# Side-chain swaps in a minibinder against SixA

The target was SixA, a phosphohistidine phosphatase from Amphritea, possibly represented here by a single domain.

Target sequence: MKLVLLRHGEAGFDAISDEQRSLTANGRLRLEQMLEQHCGLLDDVERAVHSPYLRTCQTAELVNQYRETELQALSLLTPESSAAAVIEWLALQPDQALLLVTHQPLIGNLVSLLCEGDLSRPEPMLPGAMAVIELEFLAAGLGRLQMQVR

Starting binder sequence: MKFFVVLIDKTDLIDEELEKLAEVIKERRKVKTVKFEFLDKGKYIITYRKNGILYIYIVIIIN

Predicted structure:
């Protein structure tokens, strides 16, 4: 499997709740710039699975302007969700390449758990950063972090 | 001691998949050898030691 992990773009704080925080204008522009340079990494991705939070929905919709994917909301991708639970879910997916749109701290924990087999050093990922992991087998410690782009 | 689970879809080439898994573990964990053990039908373990820690990949054949 090729796993692509995207942290939502920069989001504002003028919102009724955390779940309703929207991308900023700068967040959208930075995502567009990244996608103009790097959307080729998504050429083989058919499905983008994202957190139900507004900023991750907006990020996934923006990705679809560059590469059309089937969008799916998944509550396992919220900020405080378990990286181990996401790996268990991933192991049951048929996709050859998959995009996940999610948040810190989950995204940094996912990279660390897949690639290093532990959570001692969560991968730093800025808003709008995208990581590509190669996985011959879906298990902790067996992932290879190929690149991180922003 | 650390435990990891690997799910592998049933295939006629299961011996080749298990050998490939053993090679991927050696490469990714940077170890020269692993111990392969049969537990039960469709269940295996692959183990190694690194820096005094025992690592166990529990392999389960599904479907």
């Amino acid at each position: 499997m090729k796993l692509v992990l995207l942290r939502h773009g920069e989001a504002g704080f003028d919102a009724i709740s955390d779940e309703q925080r929207s991308l900023t204008a700068n967040g959208r522009l930075r995502l567009e710039q990244m996608l103009e340079q790097h959307c080729g990494l998504l050429d083989d991705v058919e499905r983008a699975v994202h957190s139900p939070y507004l900023r991750t929905c907006q990020t996934a919709e923006l990705v679809n302007q560059y590469r059309e994917t089937e969008l799916q909301a998944l509550s396992l991708l919220t900020p405080e969700s378990s990286a181990a639970a996401v790996i268990e879910w991933l192991a049951l997916q048929p996709d050859q390449a998959l995009l996940l749109v999610t948040h810190q701290p989950l995204i940094g924990n996912l990279v660390s758990l897949l690639c290093e087999g532990d959570l001692s050093r969560p991968e730093p990922m800025l808003p709008g950063a995208m990581a590509v992991i190669e996985l011959e087998f879906l298990a902790a410690g067996l992932g290879r972090l190929q690149m991180q782009v922003r | 001691m650390k435990f990891f689970v690997v799910l592998i879809d049933k295939t006629d080439l299961i011996d080749e998949e298990l050998e490939k898994l053993a090679e991927v573990i050696k490469e990714r964990r940077k170890v020269k050898t692993v111990k392969f053990e049969f537990l039960d039908k469709g269940k295996y373990i692959i183990t190694y030691r690194k820096n005094g820690i025992l690592y166990i990949y529990i392999v389960i054949i599904i479907n």

The site centred on a largely nonpolar target loop running from Glu136 to Gly143. Around it lay Arg144 on a strand, the segment from Cys115 to Asp118, and the helical residues Ala91 and Leu92.

All structures and effects were computed, with nothing measured in a laboratory. Each variant of the 63-residue binder was compared with the baseline, the best design up to that point.

## 1. Binder position 48

Tyrosine 48, a third-strand residue without lasting target contact, was changed to phenylalanine. The swap was predicted to tighten binding and entered the baseline. Phe48 also stayed off the target, and binder Arg29 lost a backbone hydrogen bond to target Gly141. The contacts did not explain the gain.

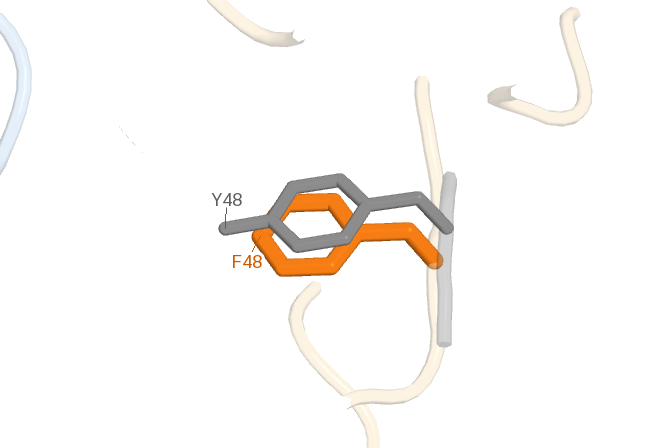
Tyrosine 48 to phenylalanine, with the old side chain gray, the new one orange and no target residue (blue in other close-ups) near enough to draw. Only one of the repeated predictions is pictured each time, with dashes for its possible hydrogen bonds; the discussion ignores those that don't recur across predictions.

## 2. Binder positions 20 and 29

Two helix swaps were combined: lysine 20 to arginine and arginine 29 to tryptophan. Lys20 had formed a salt bridge with target Glu136 and touched Phe137, while Arg29 had hydrogen-bonded to the Glu116 backbone and touched Gly141.

Against the baseline, predicted binding was stronger, and both swaps were kept. Arg20 preserved the lysine's contacts, Trp29 lay against target Gly117 and Gly141, and binder Leu7 reached target Leu92. A flat ring may suit backbone left exposed by glycines, although neither swap was tested alone.

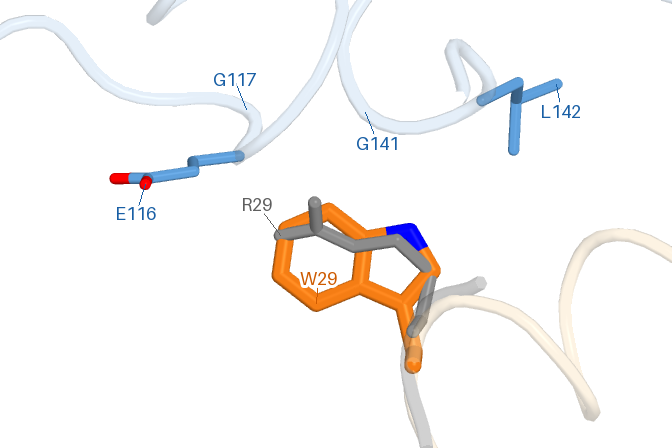
Arginine 29 to tryptophan, beside target Glu116, Gly117, Gly141 and Leu142.

## 3. Binder positions 5 and 8

This variant paired valine 5 to isoleucine with isoleucine 8 to phenylalanine. In the first strand, Val5 had grazed target Leu138 and Ala139, and Ile8 had rested on Phe137.

Modelled binding worsened sharply, and the pair was dropped. Both replacements retained those contacts, but binder Val6 lost target Phe137 and binder Arg28 lost its bond to the Gly143 backbone. Added bulk may have shifted the strand.

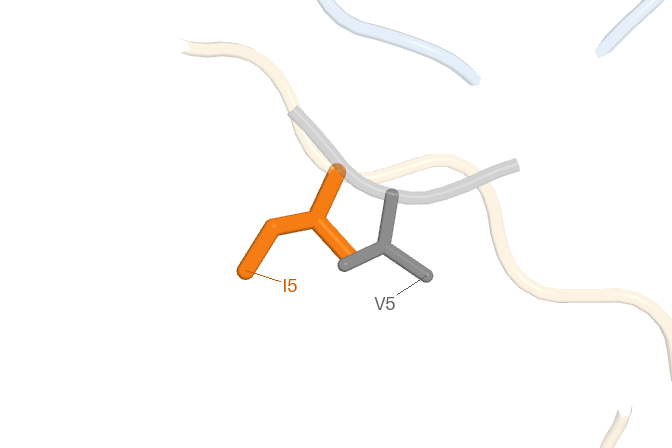
Valine 5 to isoleucine, with no target residue close enough to show.

## 4. Binder position 2

Lysine 2, which only brushed target Gly117 and Asp118, was changed to arginine. The swap was expected to leave binding about the same and was not kept. Arg2 hydrogen-bonded to the Gly117 backbone, an edge contact that apparently added little.

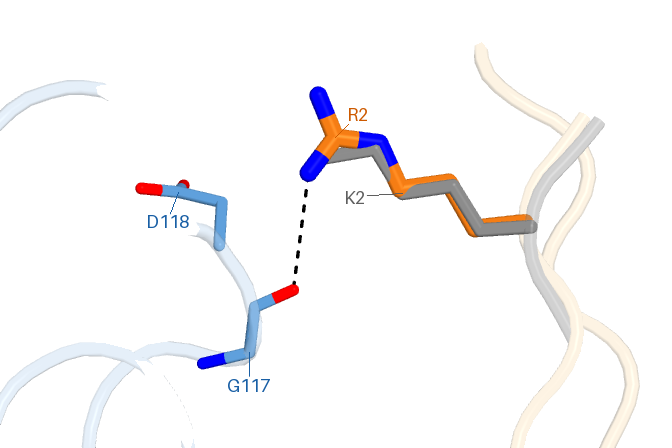
Lysine 2 to arginine, near target Gly117 and Asp118.

## 5. Binder positions 21 and 29

The swaps were leucine 21 to isoleucine and tryptophan 29 to histidine. Leu21 had contacted target Phe137, and Trp29 had covered Gly117 and Gly141.

The pair was predicted to leave the binder holding much less tightly and was rejected. No reliable bound arrangement emerged. Isoleucine's early branching may have disturbed the helix, or histidine may have covered too little surface.

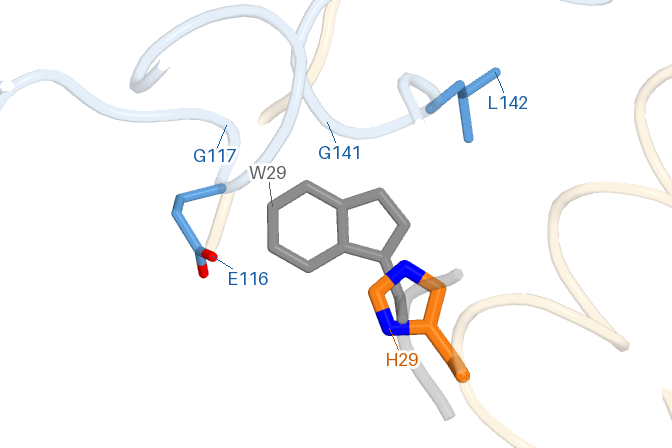
Tryptophan 29 to histidine, with target Glu116, Gly117, Gly141 and Leu142.

## 6. Binder position 10

Lysine 10, a loop residue with no persistent target contact, was changed to methionine. Relative to the baseline, computed binding was far weaker, so lysine stayed. Met10 remained off the target, but binder Arg28 traded target Gly143 and Arg144 for backbone bonds to Cys115 and Gly141, and binder Trp29 left Gly117. The effect seemed indirect.

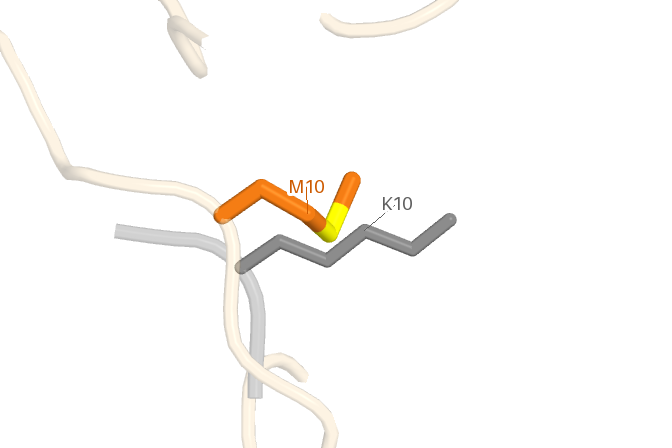
Lysine 10 to methionine, with no target residue within drawing range.

## 7. Binder position 17

Glutamate 17, a helix residue at the fringe of target Phe137, was changed to aspartate. Predicted binding fell steeply, and the swap was discarded. Asp17 still skimmed Phe137, but binder Val6 lost that ring, and binder Leu7 moved from target Ala91 and Leu92 to Glu88. Aspartate favors helices less than glutamate does and may have unsettled the fold.

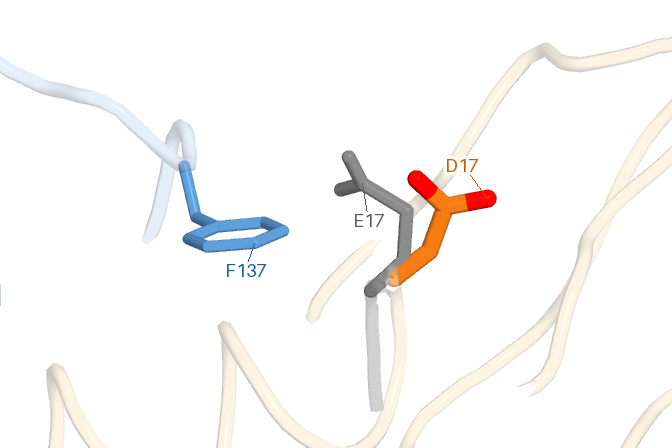
Glutamate 17 to aspartate, near target Phe137.

## 8. Binder positions 4 and 57

Phenylalanine 4 to lysine was combined with tyrosine 57 to arginine. Phe4 had lain against target Gly117 and Ala140. Tyr57, in the fourth strand, had touched Leu142 and hydrogen-bonded to the Ala140 backbone.

The pair was expected to weaken binding greatly and was not adopted. The binder could not be placed with confidence, plausibly because two charges had replaced rings over a largely nonpolar surface.

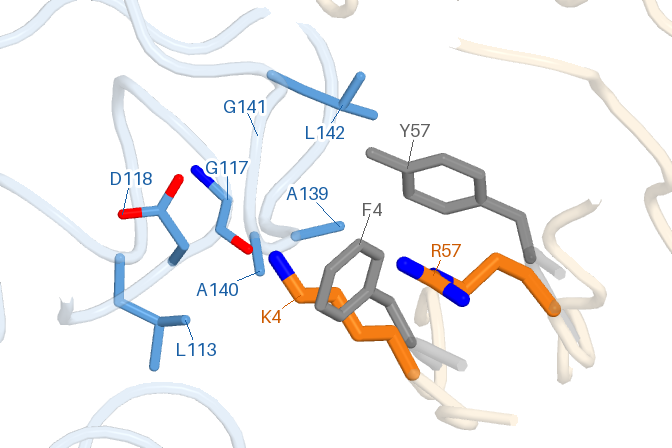
Phenylalanine 4 to lysine and tyrosine 57 to arginine, overlaid on the earlier pose near target Gly117, Ala140 and Leu142.

## 9. Binder positions 4 and 21

The swaps were phenylalanine 4 to methionine and leucine 21 to valine. The original residues had touched target Gly117 and Ala140, and Phe137, respectively.

This variant was predicted to bind much less tightly and was set aside. Met4 reached only Ala140. Val21 kept Phe137, but binder Ile8 lost it. Both replacements were nonpolar, suggesting that size and shape also mattered at one or both positions.

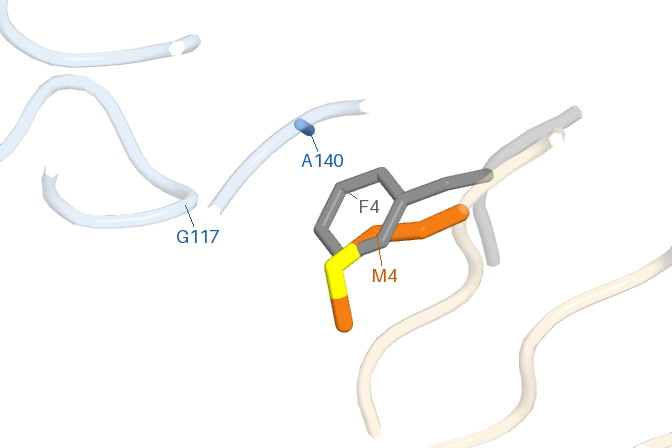
Phenylalanine 4 to methionine, beside target Gly117 and Ala140.

## 10. Binder position 7

Leucine 7, which rested on target Ala91 and Leu92, was changed to tyrosine. Predicted binding was roughly equivalent to that of the baseline, which was retained. Tyr7 touched only Ala91, while small gains and losses appeared elsewhere. This edge of the site seemed tolerant of a ring.

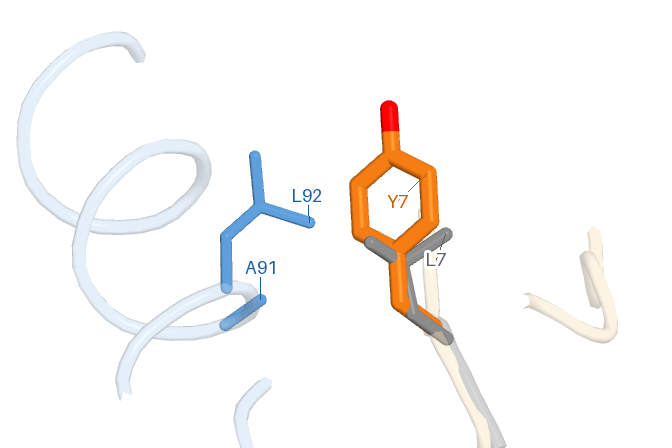
Leucine 7 to tyrosine, next to target Ala91 and Leu92.

## 11. Binder positions 24 and 25

Valine 24 to alanine accompanied isoleucine 25 to threonine. Both helix residues had contacted target Leu142, and Val24 had also met Phe137.

Computed binding deteriorated severely, and neither swap was kept. No trustworthy complex was obtained. Shrinking one side chain and making its neighbor polar likely stripped nonpolar cover from the middle of the interface.

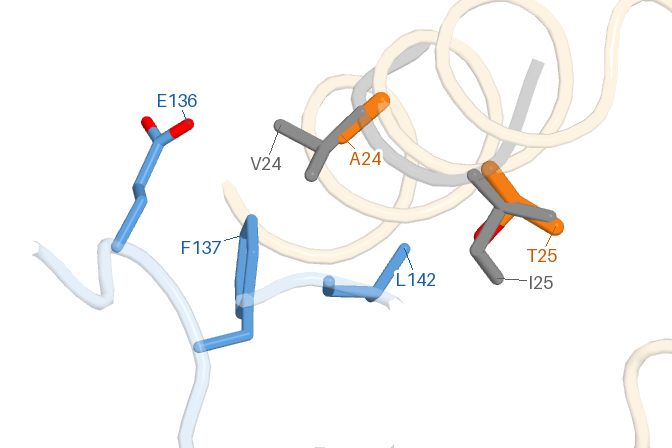
Valine 24 to alanine and isoleucine 25 to threonine, facing target Glu136, Phe137 and Leu142.

## 12. Binder position 18

Leucine 18, a helix residue without stable target contact, was changed to lysine. The swap was expected to weaken binding substantially and was rejected. Lys18 did not engage the target either, yet binder Val6 and Ile8 both lost target Phe137. The leucine may have braced the binder's helix against its strands.

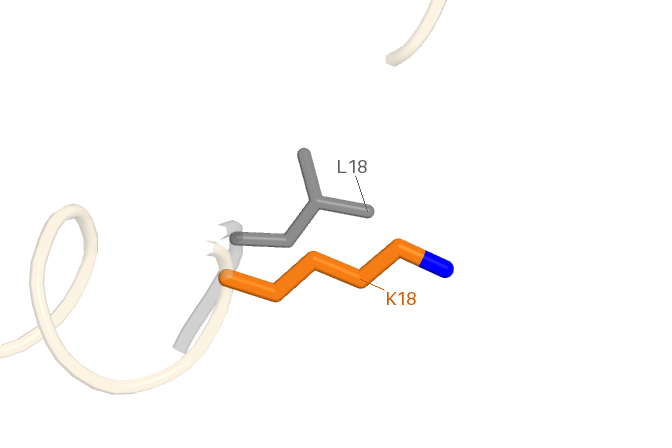
Leucine 18 to lysine, with no target residue near enough to appear.

## 13. Binder positions 5 and 28

This variant combined valine 5 to threonine with arginine 28 to lysine. Val5 had grazed target Leu138 and Ala139. Arg28 had hydrogen-bonded to the Gly143 backbone and leaned on Leu142 and Arg144, close to the latter's positive charge.

The pair was predicted to tighten binding and became part of the baseline. Thr5 remained marginal. Lys28 kept the arginine's packing and bonded to the backbones of both Cys115 and Gly143, while binder Trp29 lost Gly141. Less repulsion from target Arg144 may have helped, but the swaps were not separated.

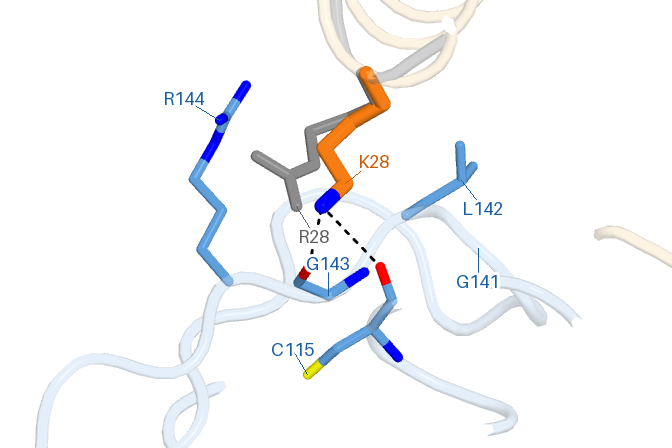
Arginine 28 to lysine, among target Cys115, Gly141, Leu142, Gly143 and Arg144.

## 14. Binder position 4

Phenylalanine 4, lying on target Gly117 and Ala140, was changed to tyrosine. Modelled binding was comparable to the baseline's, and phenylalanine stayed. Tyr4 kept both contacts and added a hydrogen bond to the Gly117 backbone, suggesting that the ring mattered more than the hydroxyl.

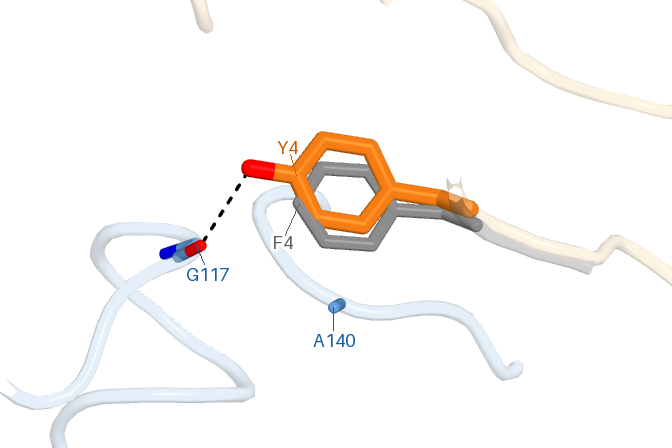
Phenylalanine 4 to tyrosine, against target Gly117 and Ala140.

## 15. Binder position 40

Aspartate 40, a second-strand residue lacking sustained target contact, was changed to serine. Predicted binding held about level, and the baseline stood. Ser40 was likewise uninvolved, so the charge appeared dispensable.

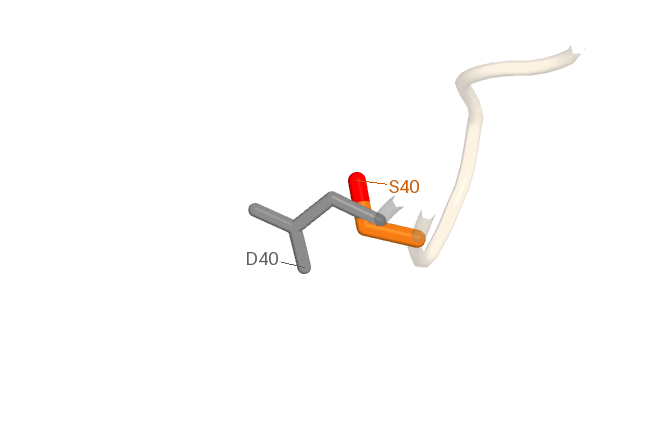
Aspartate 40 to serine, with no target residue close enough to draw.

## 16. Binder positions 28 and 62

The swaps were lysine 28 to alanine and isoleucine 62 to arginine. Lys28 had bonded to the target's Cys115 and Gly143 backbones and touched Leu142 and Arg144. Ile62, in the fourth strand, had no regular target partner.

The pair was expected to leave binding largely unchanged and was not carried forward. Ala28 retained only Leu142, while Arg62 hydrogen-bonded to the target's Ala91 backbone. Either the new bond offset the losses or the lysine's bonds contributed little.

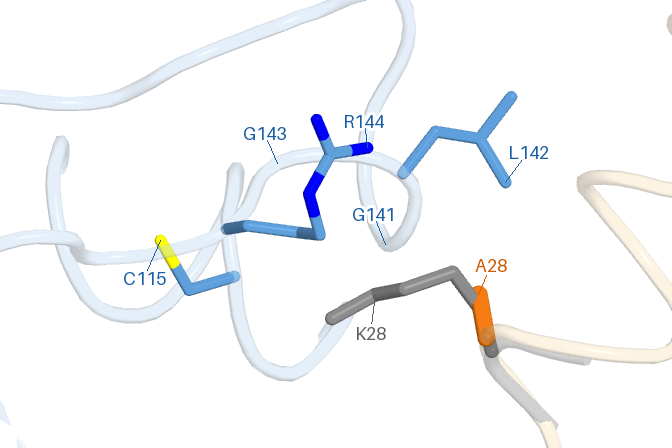
Lysine 28 to alanine, with target Cys115, Gly141, Leu142, Gly143 and Arg144.

## 17. Binder positions 4 and 6

Phenylalanine 4 to tyrosine was paired with valine 6 to methionine. Phe4 had contacted target Gly117 and Ala140, and Val6 had contacted Phe137 and Ala139.

The variant was predicted to bind less tightly and was dropped. Tyr4 again bonded to Gly117 and Met6 kept the valine's partners, but binder Val24 lost target Leu142. Because the tyrosine alone had been neutral, methionine was the likelier cause, perhaps through crowding.

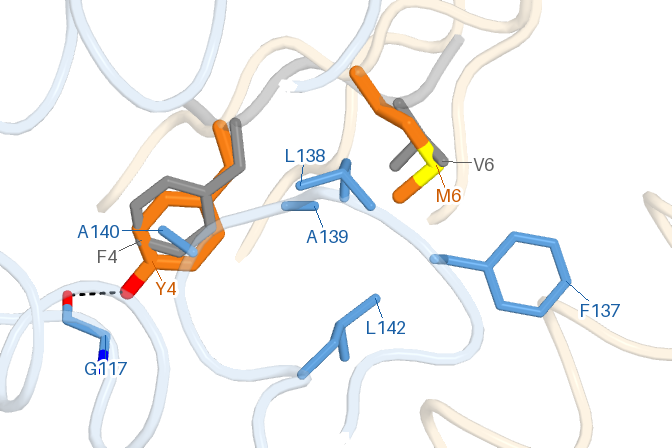
Valine 6 to methionine and phenylalanine 4 to tyrosine, near target Gly117, Phe137, Ala139, Ala140 and Leu142.

## The final design

Variant 13 was the best overall, with a confidently modelled interface and much stronger predicted binding than the start. It carried Thr5, Arg20, Lys28, Trp29 and Phe48.

Final binder sequence: MKFFTVLIDKTDLIDEELERLAEVIKEKWKVKTVKFEFLDKGKYIITFRKNGILYIYIVIIIN

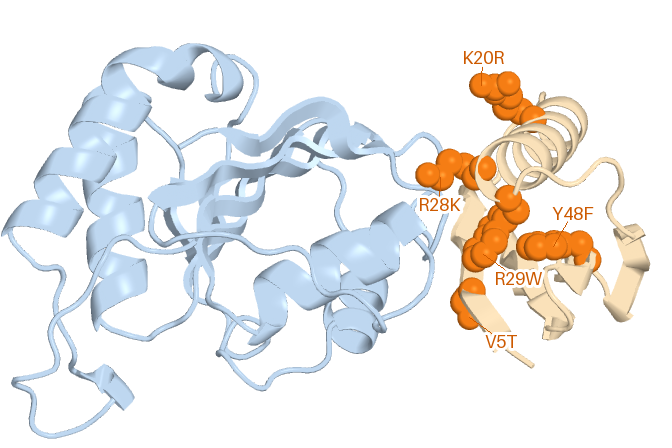
The final complex, with the target pale blue, the binder pale orange and side chains that differ from the start as orange spheres.

## What the target wanted from a binder

The predictions favored close nonpolar packing on the target loop: binder Val6, Ile8, Leu21 and Val24 around target Phe137, and binder Val24, Ile25 and Tyr57 around target Leu142. They also favored aromatic rings against exposed backbone, with phenylalanine or tyrosine at binder position 4 and tryptophan at 29, though much of this evidence came from paired swaps.

At the rim, binder Arg20 and Glu27 complemented target Glu136 and Arg144. Lysine at binder position 28 suited the nearby backbone carbonyls without proving essential, and position 7 accepted leucine or tyrosine. Extra peripheral hydrogen bonds brought no clear predicted gain.

Changes to avoid included smaller or more polar residues over the nonpolar patch, charges replacing the rings at binder positions 4 and 57, and extra bulk at 6 or at 5 and 8 together. The predictions also favored keeping binder Lys10, Glu17 and Leu18, which had little or no target contact but may have held the binding face in shape.